Designing a nanobody against the chaperone NapD

The target, NapD from Telmatospirillum: MSPKGPTSVRIGKFVEEEHRRWRDEGANLCGVLVLADPDRAQGVGAALAAMPGIEVHRIEDDGRLIVTIEDTDEEWAGQILTRLPTVEGVLATSLVYHHCE

The starting nanobody, numbered sequentially along its chain: QVQLVESGGGLVQPGGSLRLSCAASGSIYSLNLRGWYRQAPGKQRELVAHINSIGYTTYADSVKGRFTISRDNAKNTVYLQMNSLKPEDTAVYYCNENAFELSSSGKTLTILGDSWGQGTQVTVSS

Here is the predicted structure of the unmutated complex.
């Protein structure tokens, strides 16, 4: 018997209408903290913002960037997330939040 | 306000191990990113590892395979297990927490807090 635990149902859904995202099946949204050299943070932000599925929400003076990633017609958010380290100037990427279903 | 207290630093020989602890107290937000940074003399502070609220981890390339970050939510504590220590791991290790709020639309992630511990010294020397 494969129980559906409350944890598996609730992961990533604490601020959005759960039913809308579940009906879409596999709709992914990721919140990500990107670390960049402070001197390059603005350029990194511009490069990320140009990528489909990415929205840059904040660029901090210390080189932290807050972004979100959504699925596109071409790629799901997880694939996009794995490509972030290849952007010039990105030192690290850390997943803050992931919602799917 | 979250308060962070590190422990577990010390002097160790190359190849040795240490386990750092970072206990959190105060206001707790469900959406957070906890981690460890380190700063060696004359260098910029650098990320060592992050762990998010549900246990996903990120590591700096220089520590992958040697260090493991974990969390115990019941104790509000994050750990850094450091194995196969090298002289270049010598630094002050700082624990950090970023707290976040996700907008009702789910499209905007806002930093609510950025808390740092006071640091614990790790020295790797023969």

Every structure and binding effect described here is a computed prediction, not a measurement.

1. The binder's H50 hydrogen-bonds to target S94, and its L109 rests against target G31, I66 and V96. Would H50M/L109P make the binder better? Probably not; it looks worse. The binder shifts, with M50 touching target L35 and S94, and P109 touching I66 and Y97. The lost hydrogen bond or proline's rigid backbone could be responsible.

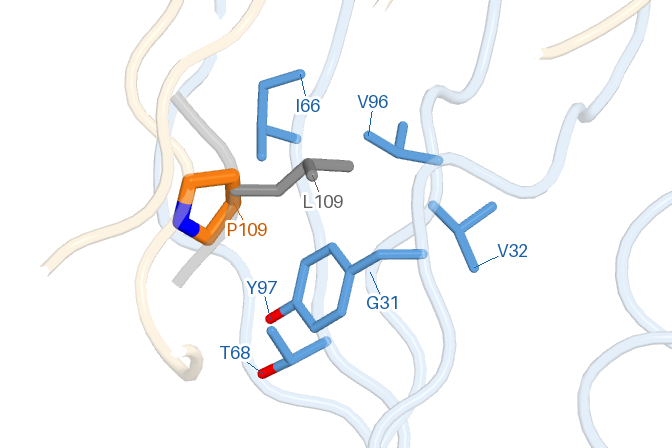
L109P near target G31, I66, V96 and Y97, with the old side chain gray, the new one orange and target residues blue. Dashes in these pictures mark polar contacts in a single prediction; some don't hold up in repeat predictions, and the text doesn't count them.

2. The binder's D114 forms a salt bridge with target R64 but also lies near the acidic D62. After D114V, does it bind more or less avidly? More avidly, the model suggests, so this mutation carries forward. The binder resettles with V114 against R64. Relief from charge repulsion may outweigh the lost salt bridge.

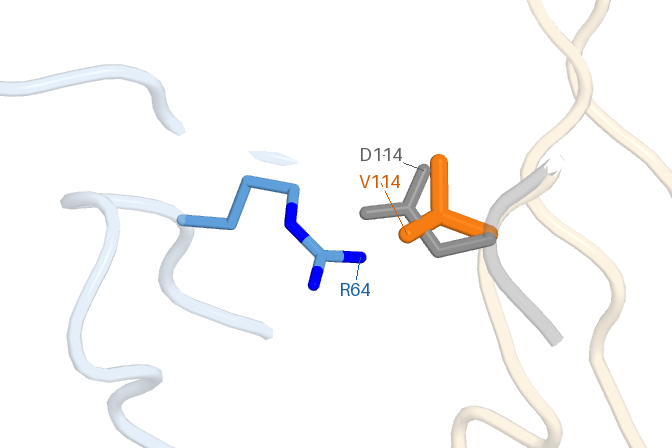
D114V beside target R64, with the old binder laid onto the new pose.

3. The binder's L33 touches target L33 and S94. Its Y56 contacts target F14, E18, R21 and L95, and its T58 hydrogen-bonds to the backbone of target T93. Does L33F/Y56R/T58N hurt or help? It is predicted to hurt badly. No reliable binding arrangement emerges, so contacts cannot tell us which mutation matters.

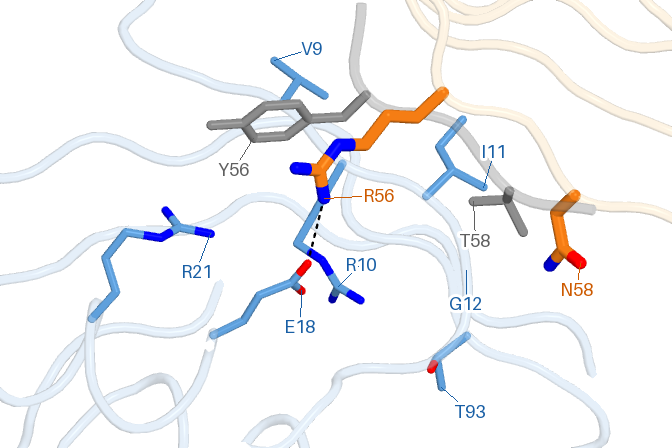
Y56R/T58N with target I11, E18, R21 and T93.

4. In CDR3, N98 hydrogen-bonds to target R64 and I111 touches target I66. Would I regret ordering N98D/I111Y? No, predicted binding improves, and both mutations stay. D98 makes a salt bridge with R64, while Y111 spans target E60 and I66. As the binder shifts, its Y37 gains a hydrogen bond to R64 and its K107 loses a salt bridge to target E70. Charge pairing and broader aromatic contact could both contribute.

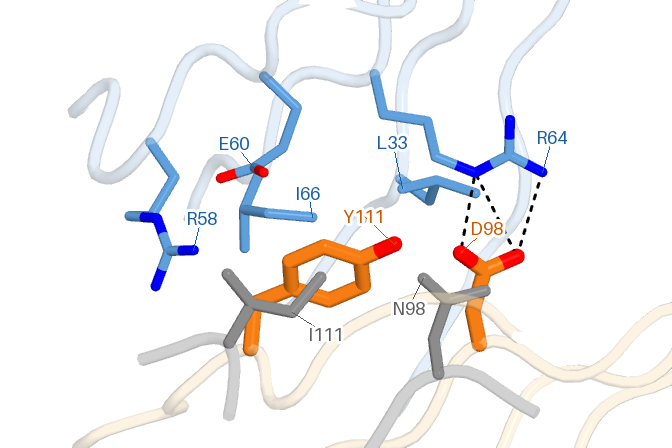
N98D/I111Y with target E60, R64 and I66.

5. The binder's T58 now only grazes target T93 and S94, T108 has no lasting contact, and Y111 covers target E60 and I66. Does T58W/T108M/Y111E compromise binding? Yes, severely, by prediction. W58 reaches target A92 and T93, and M108 reaches H57. E111 pairs with target R64 but sits near the like-charged E60, and the binder's Y37 loses its bond to R64. Repulsion and disruption around R64 may outweigh the added contacts.

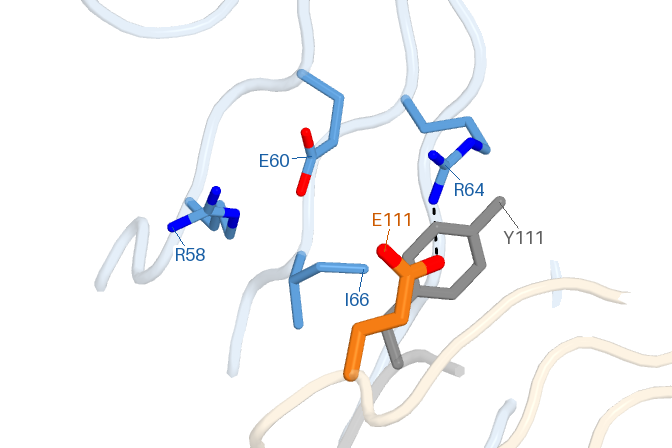
Y111E among target R58, E60, R64 and I66.

6. In CDR1, L31 lies against target V96 and Y97. Is the L31E mutant a poorer binder than the best design so far? No, it is predicted to be equivalent, and L31 stays. E31 only skims those residues, so the leucine's contact seems dispensable, or is offset by new CDR2 contacts with target I11 and V96.

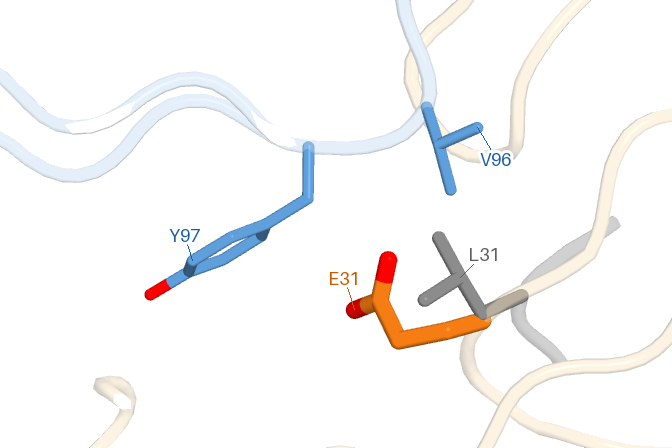
L31E beside target V96 and Y97.

7. The binder's L33 meets target L33 and S94, and its L102 meets target Y97. Would L33Q/L102I make the binder better? Probably not; it looks far worse. I102 still touches Y97, whereas Q33 hydrogen-bonds to S94 but loses the leucine-to-leucine contact. That hydrophobic loss is the likelier cause, though it is not tested alone.

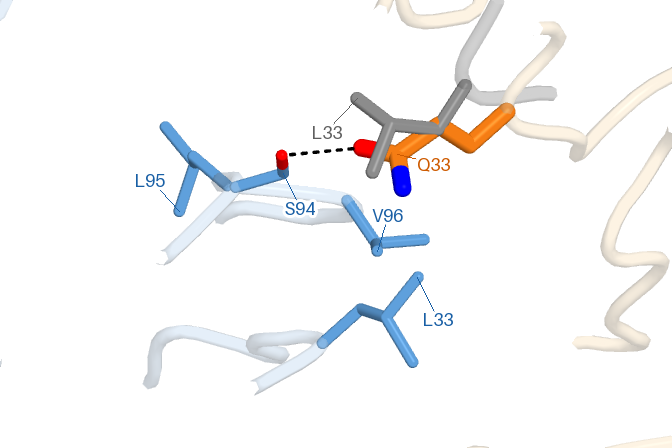
L33Q with target L33, S94 and V96.

8. In CDR2, Y56 sits against target V9 and L95. After Y56I, is binding more or less avid? Apparently neither; the prediction is about the same, and tyrosine stays. I56 touches target I11 and F14 instead, perhaps exchanging one hydrophobic contact for a comparable one.

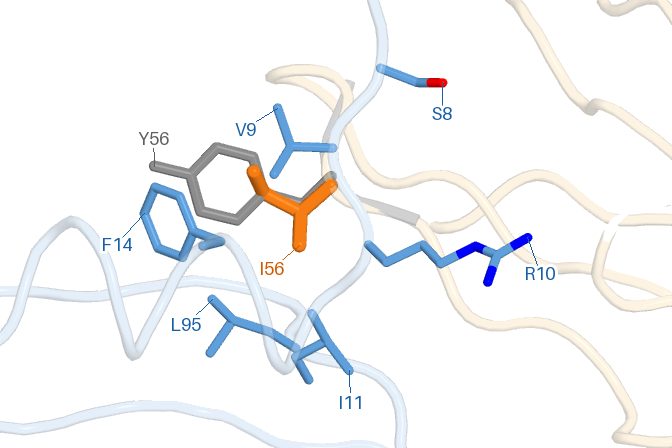
Y56I near target V9, I11, F14 and L95.

9. The binder's L33 contacts target L33 and S94, while the backbone of its G106 hydrogen-bonds to target Y97. Does L33Y/G106S hurt or help? It hurts greatly in the model, which cannot place the binder with any certainty. Tyrosine may be too bulky here, or the loop may prefer glycine's flexibility.

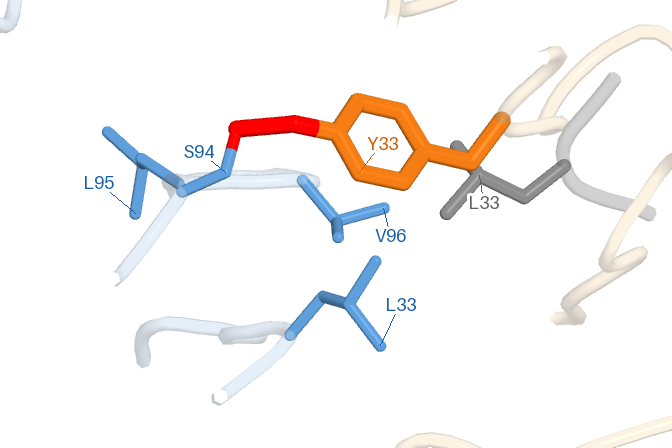
L33Y with target L33, S94 and V96.

10. The binder's Y56 contacts target V9 and L95. Is Y56W something I'd regret ordering? Not really; predicted binding is unchanged, and the mutation is not kept. W56 retains target L95 and reaches T7, suggesting room for hydrophobic side chains of different sizes.

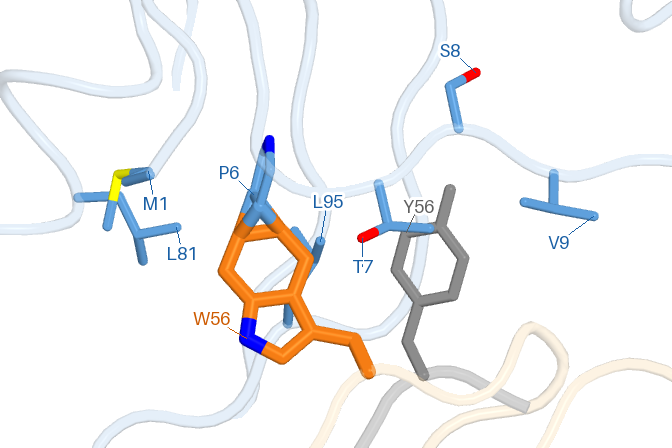
Y56W near target T7, V9 and L95.

11. The binder's L33 adjoins target L33 and S94, and its F100 lies on target I66 and V96. Does L33D/F100L compromise binding? Yes, the predicted loss is large, with no trustworthy complex to inspect. Placing a charge against a hydrophobic surface and shrinking a side chain that covers it could each be costly.

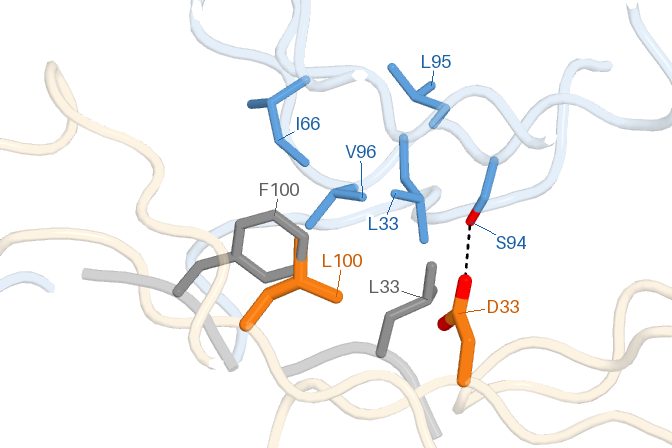
L33D/F100L with target L33, I66, S94 and V96.

12. The binder's D98 forms a salt bridge with target R64, and its G106 backbone bonds to target Y97. Is D98I/G106V a poorer binder than the best design so far? Yes, it is predicted to be poorer. V106 keeps the backbone bond and adds contact with target H99. I98 hardly reaches R64, however, and the binder's Y37 also loses its bond there, which points toward position 98.

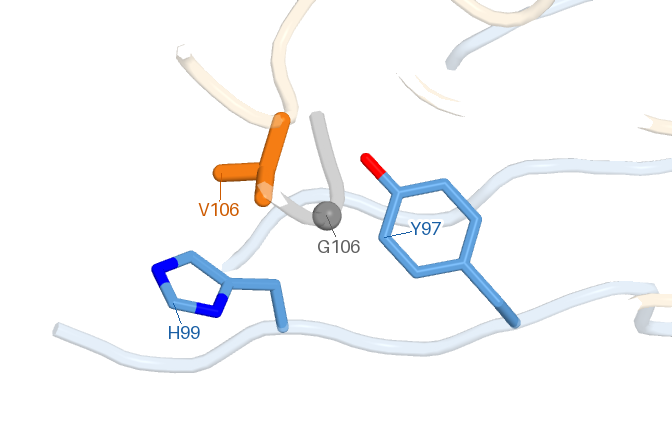
G106V beside target Y97 and H99.

13. The binder's D98 both touches target R64 and pairs with its charge. Would D98W make the binder better? Probably not; it looks much worse. W98 contacts target L33 and R64, but the binder shifts, losing the salt bridge and Y37's hydrogen bond. Bulk apparently cannot replace the charge.

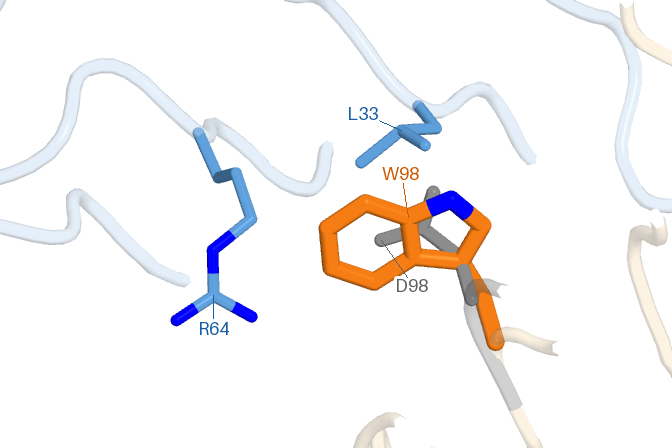
D98W with target L33 and R64.

14. The binder's L33 touches target L33 and S94, L102 touches target Y97, and Y111 touches target E60 and I66. After L33F/L102W/Y111I, is binding more or less avid? Far less avid, the model suggests, and no dependable arrangement is found. Crowding at position 33 would fit the earlier aromatic replacements there, but the other mutations could contribute.

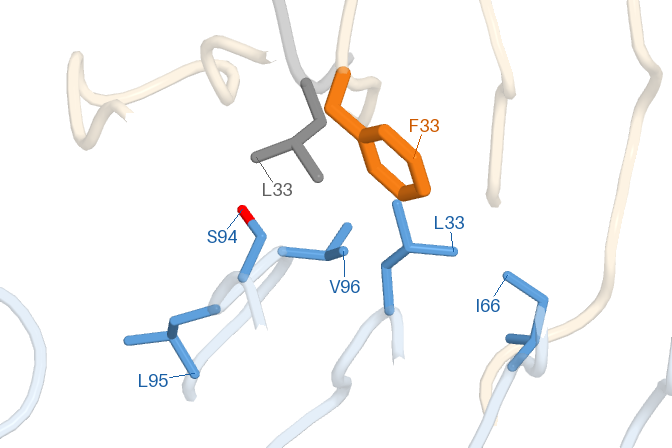
L33F with target L33, I66, S94 and V96.

15. The binder's T58 brushes target T93 and S94, and its N96 brushes target R64. Does T58K/N96K hurt or help? It is expected to hurt substantially. The binder's placement becomes uncertain, so any reason is a guess, but K96 might be repelled by the positive R64.

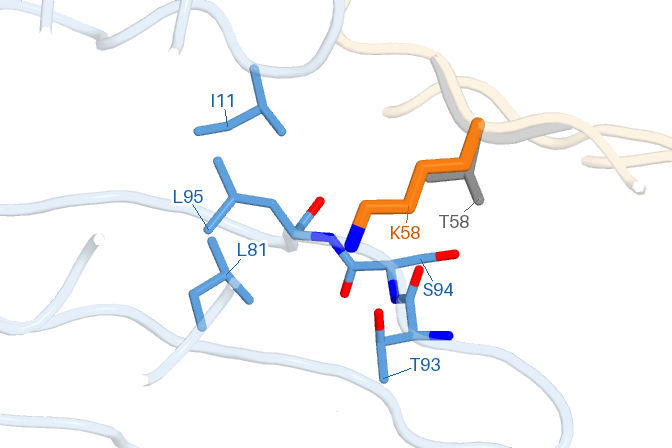
T58K near target T93 and S94, with the mutant laid onto the earlier design's pose.

16. In CDR3, L102 touches target Y97, T108 has no stable partner, and L109 touches target G31. Would I regret ordering L102R/T108V/L109I? No, computed binding improves, and all three carry forward. In a shifted arrangement, R102 keeps Y97 and hydrogen-bonds to target H99, as does the binder's S105 backbone. I109 nestles against target H57, I66, T68 and Y97, while V108 makes only glancing contact. The new bonds and fuller packing plausibly share the credit.

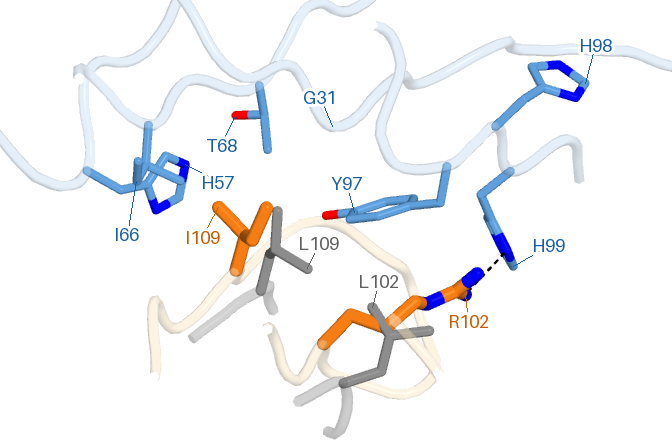
L102R/L109I with target H57, I66, T68, Y97 and H99.

17. The binder's F100 covers target I66 and V96, while its V114 just grazes target D62 and R64. Does F100A/V114A compromise binding? Yes, sharply, according to the prediction. A100 scarcely reaches V96, A114 has no steady contact, and the shifted binder loses Y37's bond to R64. Removing the ring is the likelier cause, since V114 touched so little.

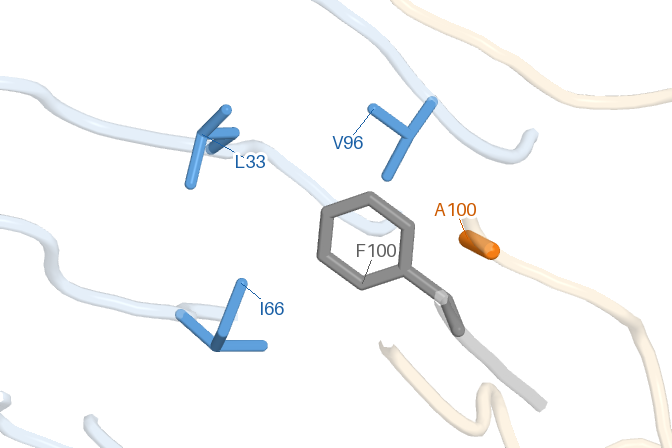
F100A with target L33, I66 and V96.

18. The binder's D98 still holds its salt bridge with target R64. Is D98V a poorer binder than the best design so far? Yes, far poorer in the model. V98 makes no lasting contact, and the binder's Y37 again loses R64. Aspartate seems to support both interactions.

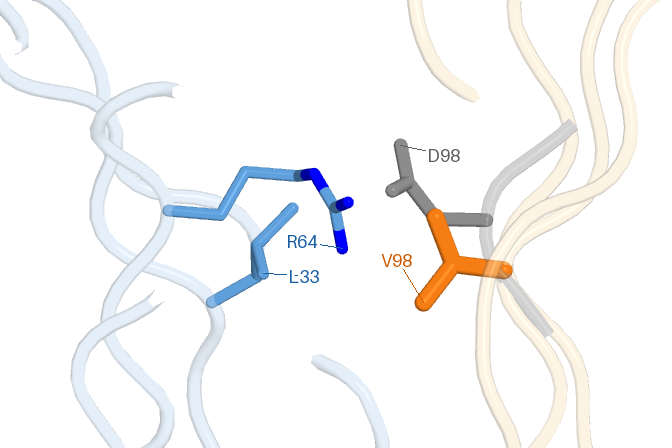
D98V with target L33 and R64.

19. The binder's S104 lies at the fringe of target H99. Would S104E make the binder better? Probably not; it looks unchanged, and serine stays. E104 is just as peripheral, so its charge likely has little to act on.

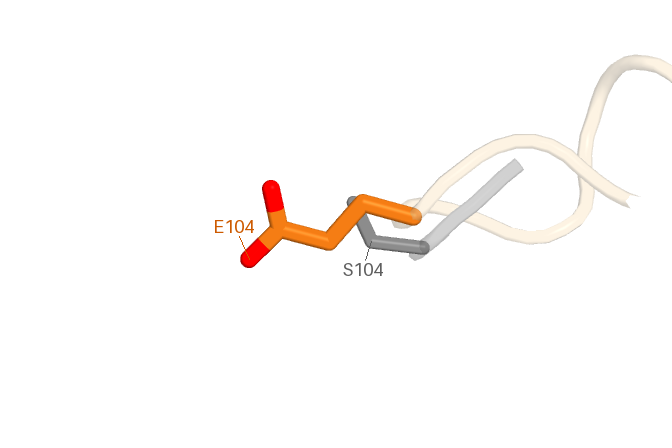
S104E, with no target residue close enough to be drawn.

The best design overall is mutant 16, which carries N98D/L102R/T108V/L109I/I111Y/D114V. It is predicted to bind far better than the starting nanobody, with a confidently modelled interface.

Its sequence: QVQLVESGGGLVQPGGSLRLSCAASGSIYSLNLRGWYRQAPGKQRELVAHINSIGYTTYADSVKGRFTISRDNAKNTVYLQMNSLKPEDTAVYYCNEDAFERSSSGKVITYLGVSWGQGTQVTVSS

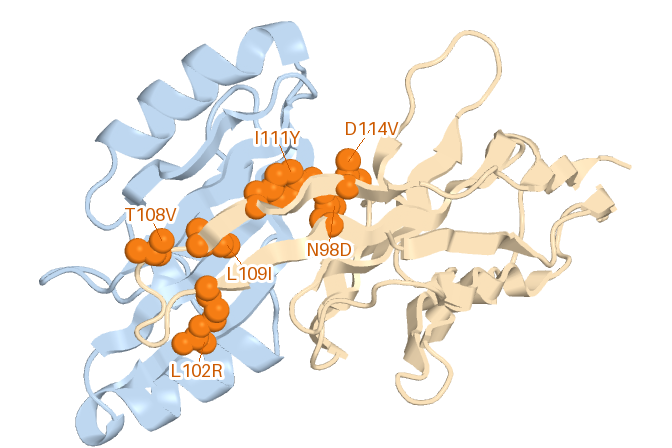
The final complex, with the target pale blue, the binder pale orange and side chains that differ from the start as orange spheres.

Against NapD, the predictions favor hydrophobic cover for the target's strands around L33, I66, V96 and Y97, supplied by the binder's L33, F100, I109 and Y111. Every mutant replacing the binder's L33 with an aromatic, polar or charged residue fares far worse, though each carries other mutations too.

The clearest preference is for aspartate at binder position 98, pairing with target R64 alongside a hydrogen bond from Y37. The favored design also hydrogen-bonds to target T93, S94 and L95 through T58, H50 and N52, and to target Y97 and H99 through G106, R102 and S105. Binder positions 31 and 104 tolerate glutamate, and 56 accepts isoleucine or tryptophan, without predicted gain.

The predictions argue against hydrophobic replacements for D98 and, less conclusively, against shrinking F100, placing acids near target E60 or D62, or bringing a lysine close to target R64.